The target is a bacterial addiction module toxin of the HicA family.

Target sequence: MSDCSGRTGQELSRALEKIGFRVLRRRDEYLYLRHPDGRSTTVPTRDGERIGPGLLALILRDCELWRRQLAELL

Starting binder sequence: QKLKSYYFVLILFALRPFMREILEEMGNAGDEEAELKLMDIVEEVIEEIYKKSGSVDIEKVKERARRRIYSQ

A model of the two together, with the target as the first chain:
Amino acid sequence: MSDCSGRTGQELSRALEKIGFRVLRRRDEYLYLRHPDGRSTTVPTRDGERIGPGLLALILRDCELWRRQLAELL
Amino acid sequence: QKLKSYYFVLILFALRPFMREILEEMGNAGDEEAELKLMDIVEEVIEEIYKKSGSVDIEKVKERARRRIYSQ
Repeated sequence: MSDCSGRTGQELSRALEKIGFRVLRRRDEYLYLRHPDGRSTTVPTRDGERIGPGLLALILRDCELWRRQLAELL
Repeated sequence: QKLKSYYFVLILFALRPFMREILEEMGNAGDEEAELKLMDIVEEVIEEIYKKSGSVDIEKVKERARRRIYSQ
């Protein structure tokens, strides 16, 4: 089993949008997302870049999600 | 040369406490427009330092960003 998440930033941002996050800022290199309750996170999106486990953990912490909850949204 | 997206995002994560501190100092906590403008400045500084040095020193980013923010 690969040690990379296998998910792109685009896939993550789409999953986060399903639970109320909205893209607040778009750049070629990343998306900045904000939830109405004040949570925010940053997701790298350049060139289909895949999210490594370390960055995924930071993003999940920002979003207050477990990996299983994110997996259900993908 | 452009900084790789993954590394750029990690730097932004590391700078979140600094950006929150600046917004609070300016009376702009919770102000999304001010937050986005601050992010513009911080990103510009990150790229300038990277182009000059080939690496990004967080403390140098903070110092230069403060100077740019408050020298207006």

All structures and binding outcomes described here are computed predictions, not laboratory measurements.

## Round 1

V9T, L12S and E43Q changed three binder residues that touched target Y30. E43 also formed salt bridges with target R25 and R27. By the model, the variant was far less likely to bind, so the starting sequence remained the working design. None of the replacements packed against Y30, and the bridges disappeared. Both losses probably mattered.

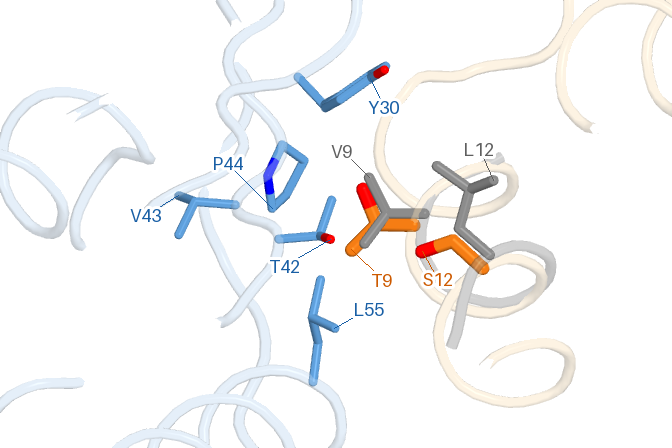
V9T and L12S near target Y30, T42, P44 and L55, with old side chains gray, new ones orange and target residues blue. Each close-up shows one of several predicted models, with close polar atoms joined by dashes; a bond that most other predictions lack is treated as absent in the text.

## Round 2

D40E and E43Y altered the two acids paired with target R25 and R27. Predicted binding became far less likely, and both changes were dropped. E40 kept its salt bridges, while Y43 lay against target R27, E29 and Y30 and hydrogen-bonded to E29. A neutral ring may be a poor substitute for an acid beside arginines.

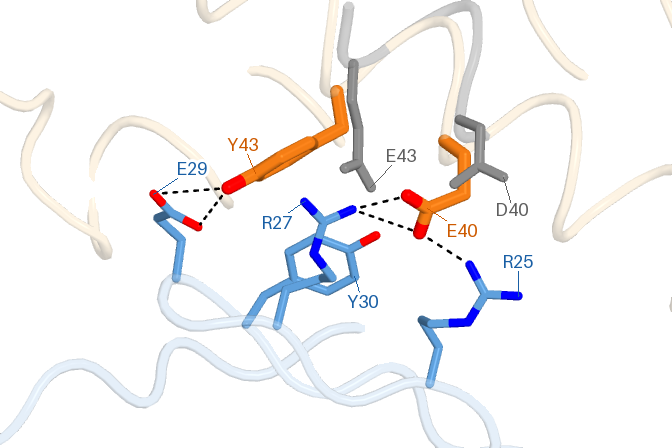
E43Y and D40E beside target R25, R27, E29 and Y30.

## Round 3

E32S and L36K replaced residues resting on target L24, with L36 also against target R25. The model rated this pair far less likely to bind, and it was discarded. S32 only grazed L24, and K36 retained just a backbone hydrogen bond to R25. Lost packing and added positive charge near an arginine are plausible causes.

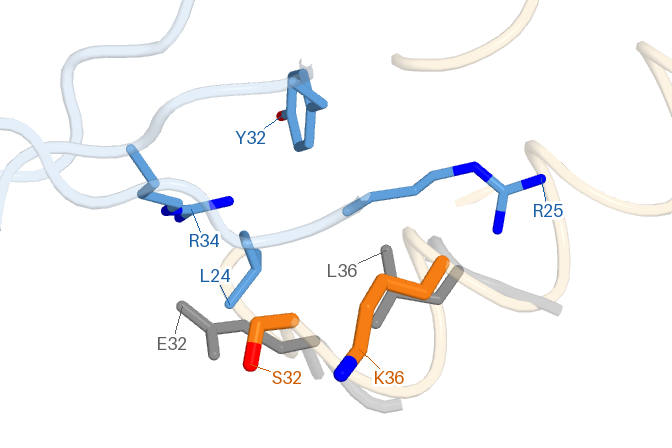
L36K and E32S with target L24, R25, Y32 and R34.

## Round 4

F13K replaced a ring touching target T42, L55 and L58, and E32D shortened the acid on target L24. The modelled chance of binding hardly moved, and the working design stood. K13 still lay along L55 and L58, hydrogen-bonded to target T41 and T42, and paired with target D62, while D32 paired with target R34. These polar contacts may have offset the missing ring.

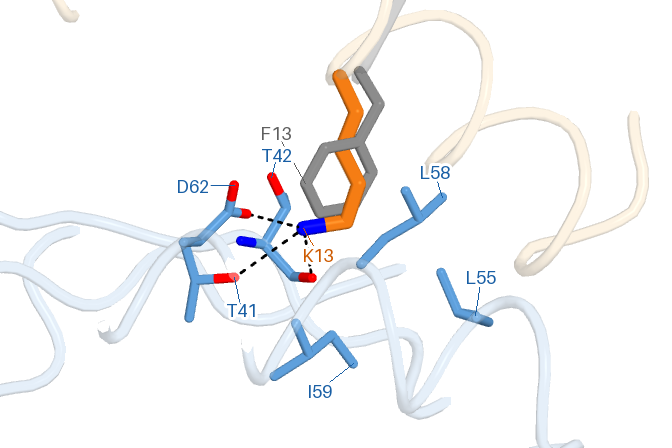
F13K among target T41, T42, L55, L58, I59 and D62.

## Round 5

Y6N exchanged a first-helix tyrosine that leaned on target L55. The result was more likely to bind, by the model, and became the working design. N6 kept the L55 contact and added hydrogen bonds to target E49 and the backbone of R50 and G52. Its short amide, which both donates and accepts hydrogen bonds, appeared well matched to this target loop.

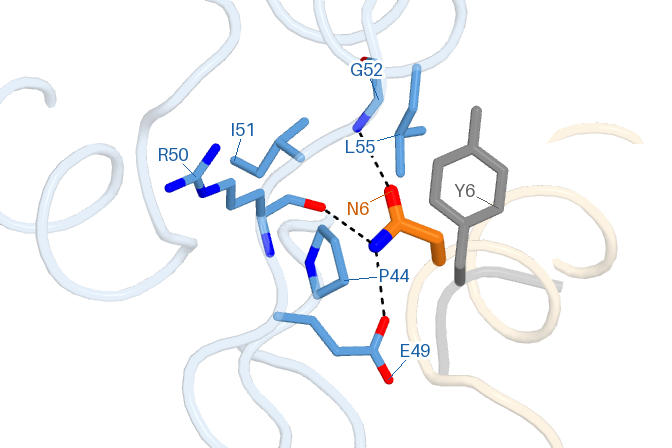
Y6N beside target E49, R50, I51, G52 and L55.

## Round 6

K4S, M39F and E43D came together. K4 had skimmed target E49, M39 had touched target R25, Y30 and Y32, and E43 had bridged target R25 and R27. The model judged binding more likely, and all three were carried forward.

S4 remained peripheral, and F39 rested on R25 and Y32. D43 kept both bridges and a hydrogen bond to Y30, while binder E47 gained a bridge to R27. Aromatic packing or a better fit for the shorter acid could explain the gain, but neither was isolated.

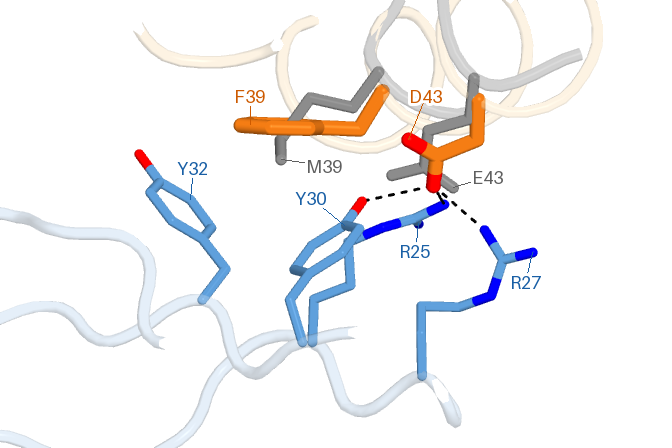
E43D and M39F against target R25, R27, Y30 and Y32.

## Round 7

L10F enlarged a residue on target L55, and D40A removed an acid paired with target R25. Binding was predicted to be about as likely as before, and neither was kept. F10 additionally reached target L58, whereas A40 lost the salt bridge. The effects may have cancelled, or both may have been small.

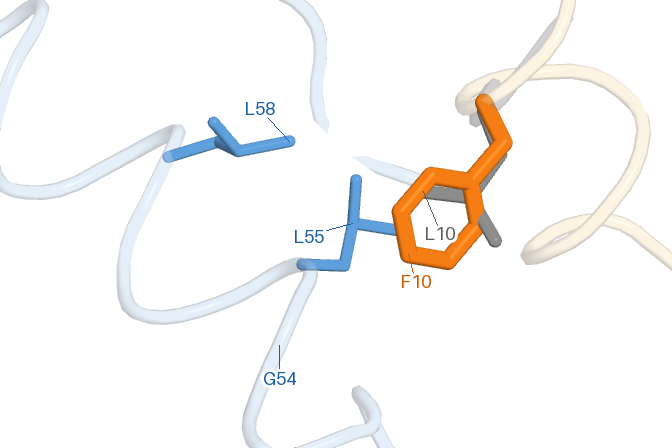
L10F near target G54, L55 and L58.

## Round 8

D43N and E47V neutralized two acids paired with target R27, of which D43 also engaged target R25 and Y30. This left the design less likely to bind in the model, so the acids stayed. Both replacements made only glancing contact. Since asparagine is nearly the shape of aspartate, its lost contacts suggest that charge mattered, though E47V may share the blame.

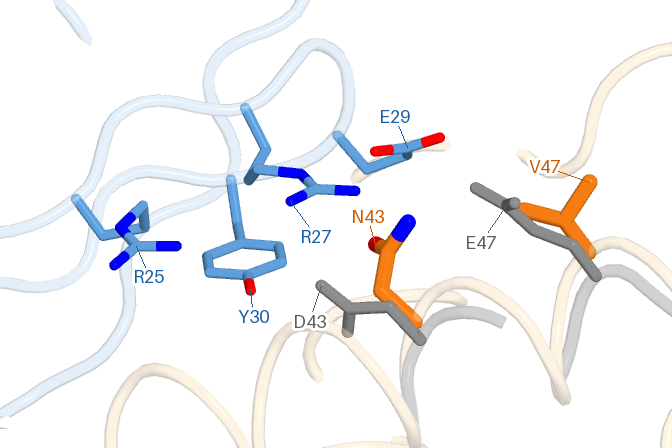
D43N and E47V with target R25, R27, E29 and Y30.

## Round 9

F13L, alone, replaced the ring that now lay against target L55, L58, I59 and D62. The predicted likelihood of binding fell, and F13 was retained. Leucine merely brushed these residues. Being hydrophobic was apparently not enough: this site seemed to need reach, which the long lysine of round 4 could also supply.

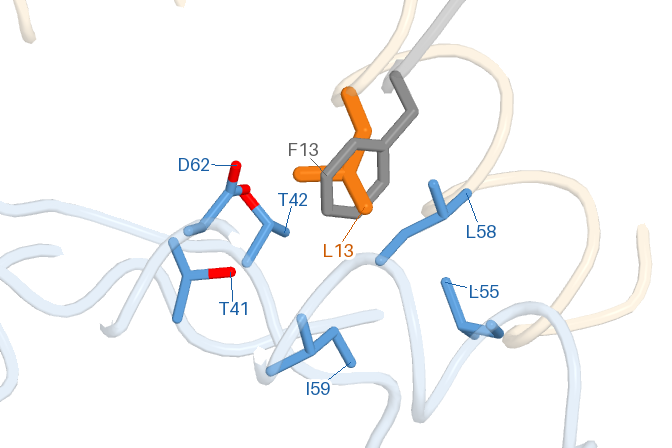
F13L among target T41, T42, L55, L58, I59 and D62.

## Round 10

K2D, L3Y and S5V altered the binder's N-terminal end. K2 had grazed target R46, L3 had hydrogen-bonded to it through its backbone, and S5 had nestled among target E29, P44, R46 and E49. The model found binding far less likely, and the set was rejected. These contacts faded or vanished, and binder N6 lost its bonds to target R50 and G52. Branched valine may have been too bulky for the serine's niche.

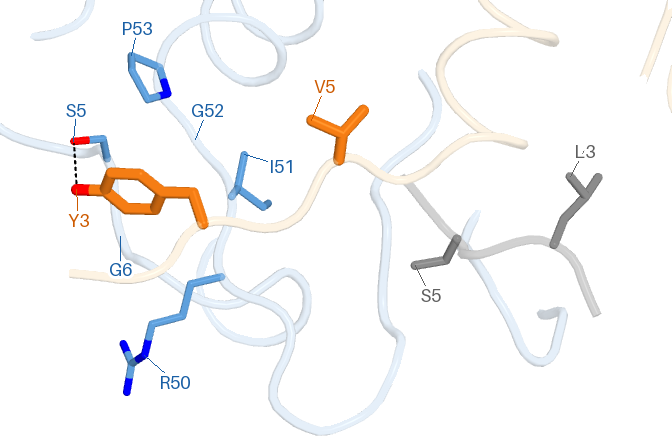
S5V and L3Y near the target's S5, G6, R50 and G52, with the old binder laid onto the new pose.

## Round 11

E35F replaced a second-helix glutamate that hydrogen-bonded to target Y32 and formed a salt bridge with target R34. Less likely to bind by the model, it was set aside. F35 still packed against Y32 but could make neither polar interaction, suggesting that the carboxylate contributed something packing alone could not.

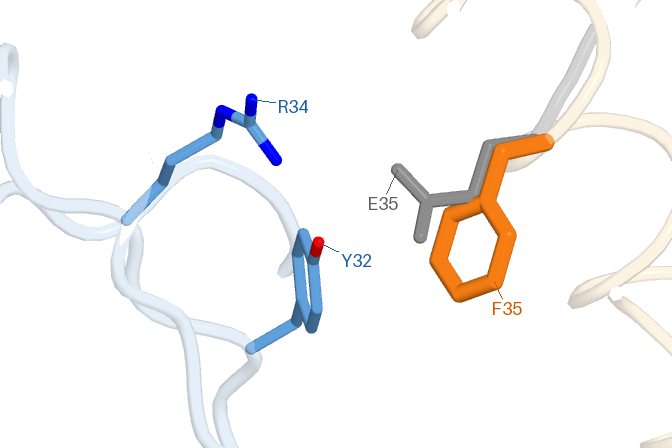
E35F beside target Y32 and R34.

## Round 12

L3Y, S5G and V9A changed two contacts with target R46 and the valine seated on target Y30, T42, P44 and L55. Modelled binding was far less likely, and none was adopted. Y3 lost the backbone bond to R46, G5 kept only a backbone bond to target E49, and A9 no longer reached Y30 or T42. Reduced packing probably hurt, and flexible glycine may also have loosened the helix.

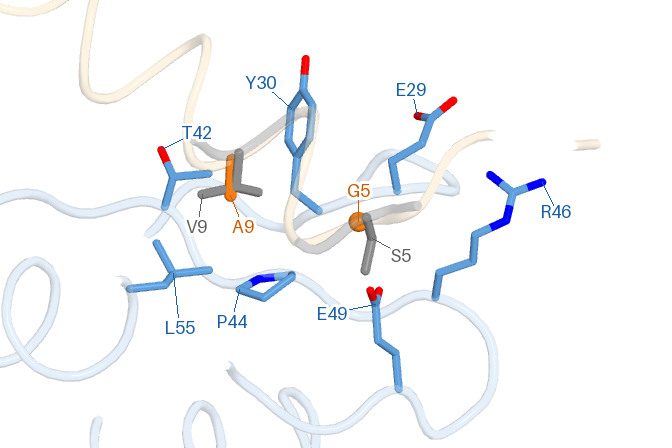
S5G and V9A with target E29, Y30, T42, P44, R46, E49 and L55.

## Round 13

L3A trimmed a loop residue whose backbone hydrogen-bonded to target R46. The design came out less likely to bind in the prediction, so leucine stayed. A3 kept that bond, leaving no direct explanation. However, binder S5 lost its R46 contacts and binder N6 a backbone bond to target E49, so leucine may have helped position its neighbors.

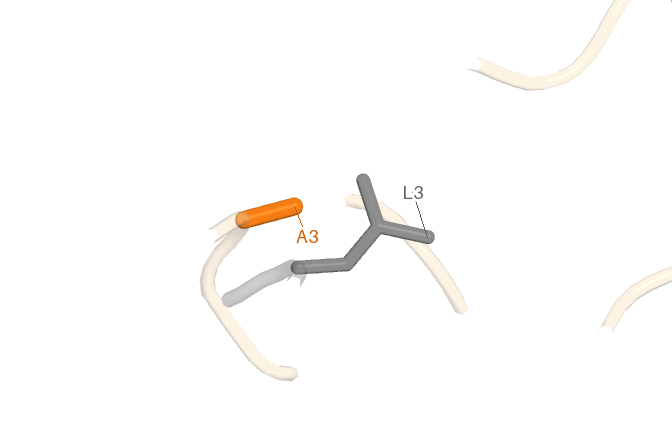
L3A, with no target residue close enough to be drawn.

## Round 14

F8N, V9A and L12Q replaced three first-helix residues that all lay against target Y30. By the model, this variant was far less likely to bind, and it went no further. It could not be placed reliably on the target, so its contacts were unknown. Stripping the hydrophobic surface around Y30 is a reasonable guess at the cause.

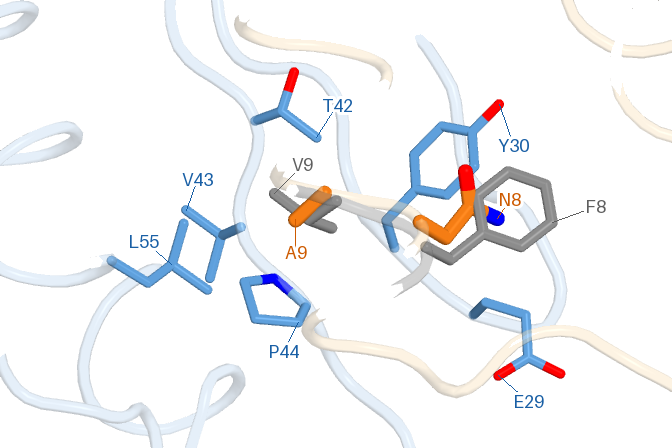
V9A and F8N with target E29, Y30, T42, P44 and L55.

## Round 15

S5V, N6V and V9Y replaced two hydrogen-bonding partners of target E49 and the valine on target Y30, T42, P44 and L55. The computed likelihood of binding dropped sharply, leaving the working design unchanged. No trustworthy bound arrangement emerged. Valine side chains cannot hydrogen-bond, and tyrosine may have overcrowded position 9, but these explanations are conjecture.

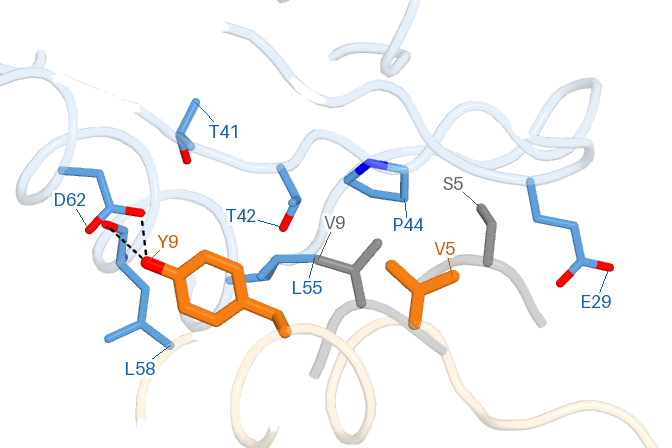
V9Y and S5V with target E29, T42, P44, L55 and L58.

## Round 16

L10K, F13T and F39Q made three hydrophobic residues polar. L10 and F13 had touched the target helix bearing L55, and F39 had rested on target R25 and Y32. The trio was far less likely to bind, according to the model, and was dropped. K10 and Q39 kept their packing partners, but T13 held only target L58, making it the leading, though unproven, suspect.

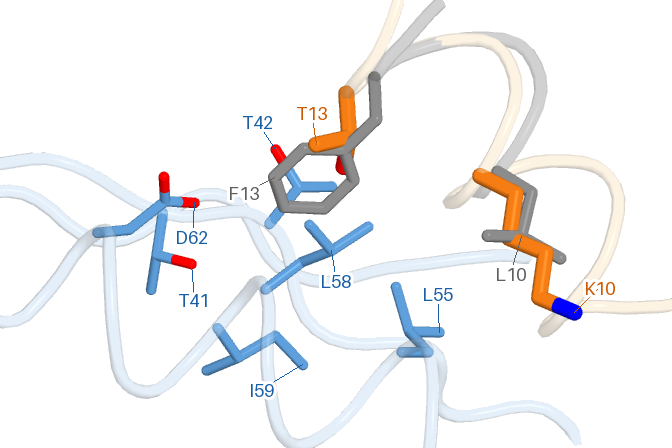
F13T and L10K near target T42, L55, L58, I59 and D62.

## Round 17

L10V shortened the leucine lying on target L55. The model saw binding as neither more nor less likely, and L10 remained. V10 scarcely reached L55, which suggests that this contact contributed little, consistent with the tolerance of phenylalanine in round 7.

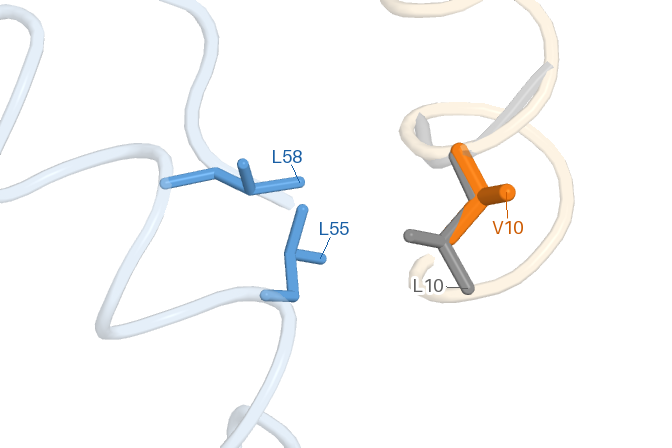
L10V beside target L55 and L58.

## Round 18

S5A removed a hydroxyl from a residue hydrogen-bonded to target R46 and E49, while I69A trimmed a third-helix residue with no lasting target contact. Binding became more likely in the model, and both entered the working design.

A5 still fitted against target E29, P44 and R46 and kept its backbone bond to E49, while A69 stayed out of the interface. The hydroxyl thus seemed dispensable. No new contact explained the gain. Alanine's preference for helices may have helped at either position.

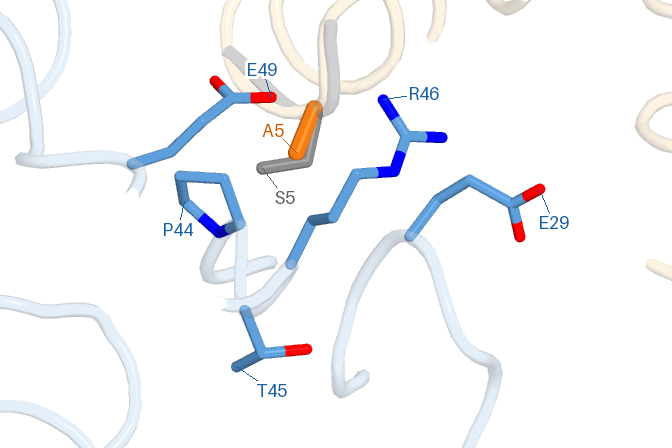
S5A among target E29, P44, T45, R46 and E49.

## Round 19

F8L, F13I and E47D shrank the ring on target E29 and Y30, the ring on the target helix, and an acid paired with target R27. The model made this combination far less likely to bind, and it was not kept. L8 preserved its contacts, but I13 only skimmed target L55 and L58, and D47 lost touch with the target. Insufficient reach at these last two positions was the probable cause.

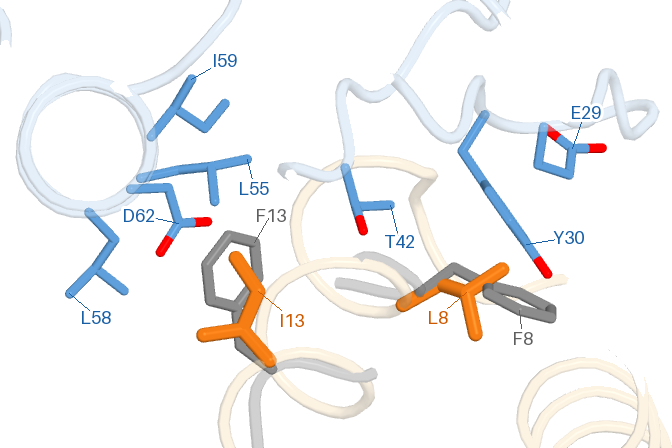
F13I and F8L with target E29, Y30, L55, L58, I59 and D62.

## What this target wants

The best design came from round 18 and carried K4S, S5A, Y6N, M39F, E43D and I69A. By the model, it was far more likely to bind than the start, and its interface was predicted with confidence.

Final binder sequence: QKLSANYFVLILFALRPFMREILEEMGNAGDEEAELKLFDIVDEVIEEIYKKSGSVDIEKVKERARRRAYSQ

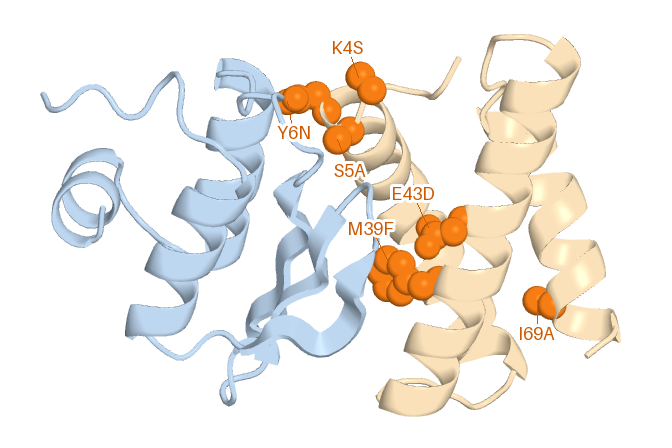
The final complex, with the target pale blue, the binder pale orange and side chains that differ from the start as orange spheres.

On the binder's first helix, the predictions favor a small alanine at position 5 and an asparagine at 6 to hydrogen-bond with the target's E49 to G52 loop. They favor hydrophobic F8, V9 and L12 around target Y30, and a far-reaching side chain such as phenylalanine at 13 against the target helix. Position 10 appears tolerant, while the loop before the first helix does better with leucine than alanine at 3.

On the second helix, they favor acids facing the target's arginines: glutamate at 35 for R34 and Y32, aspartate at 43 for R25 and R27, and probably glutamate at 47. Between these acids, binder L36 and F39 supply packing on target R25 and Y32.

The predictions argue against neutralizing those acids or putting a shorter side chain at 13. Less certainly, because the changes came in groups, they also disfavor glycine or valine at 5, replacing V9, polar residues at 8 and 12, and lysine at 36.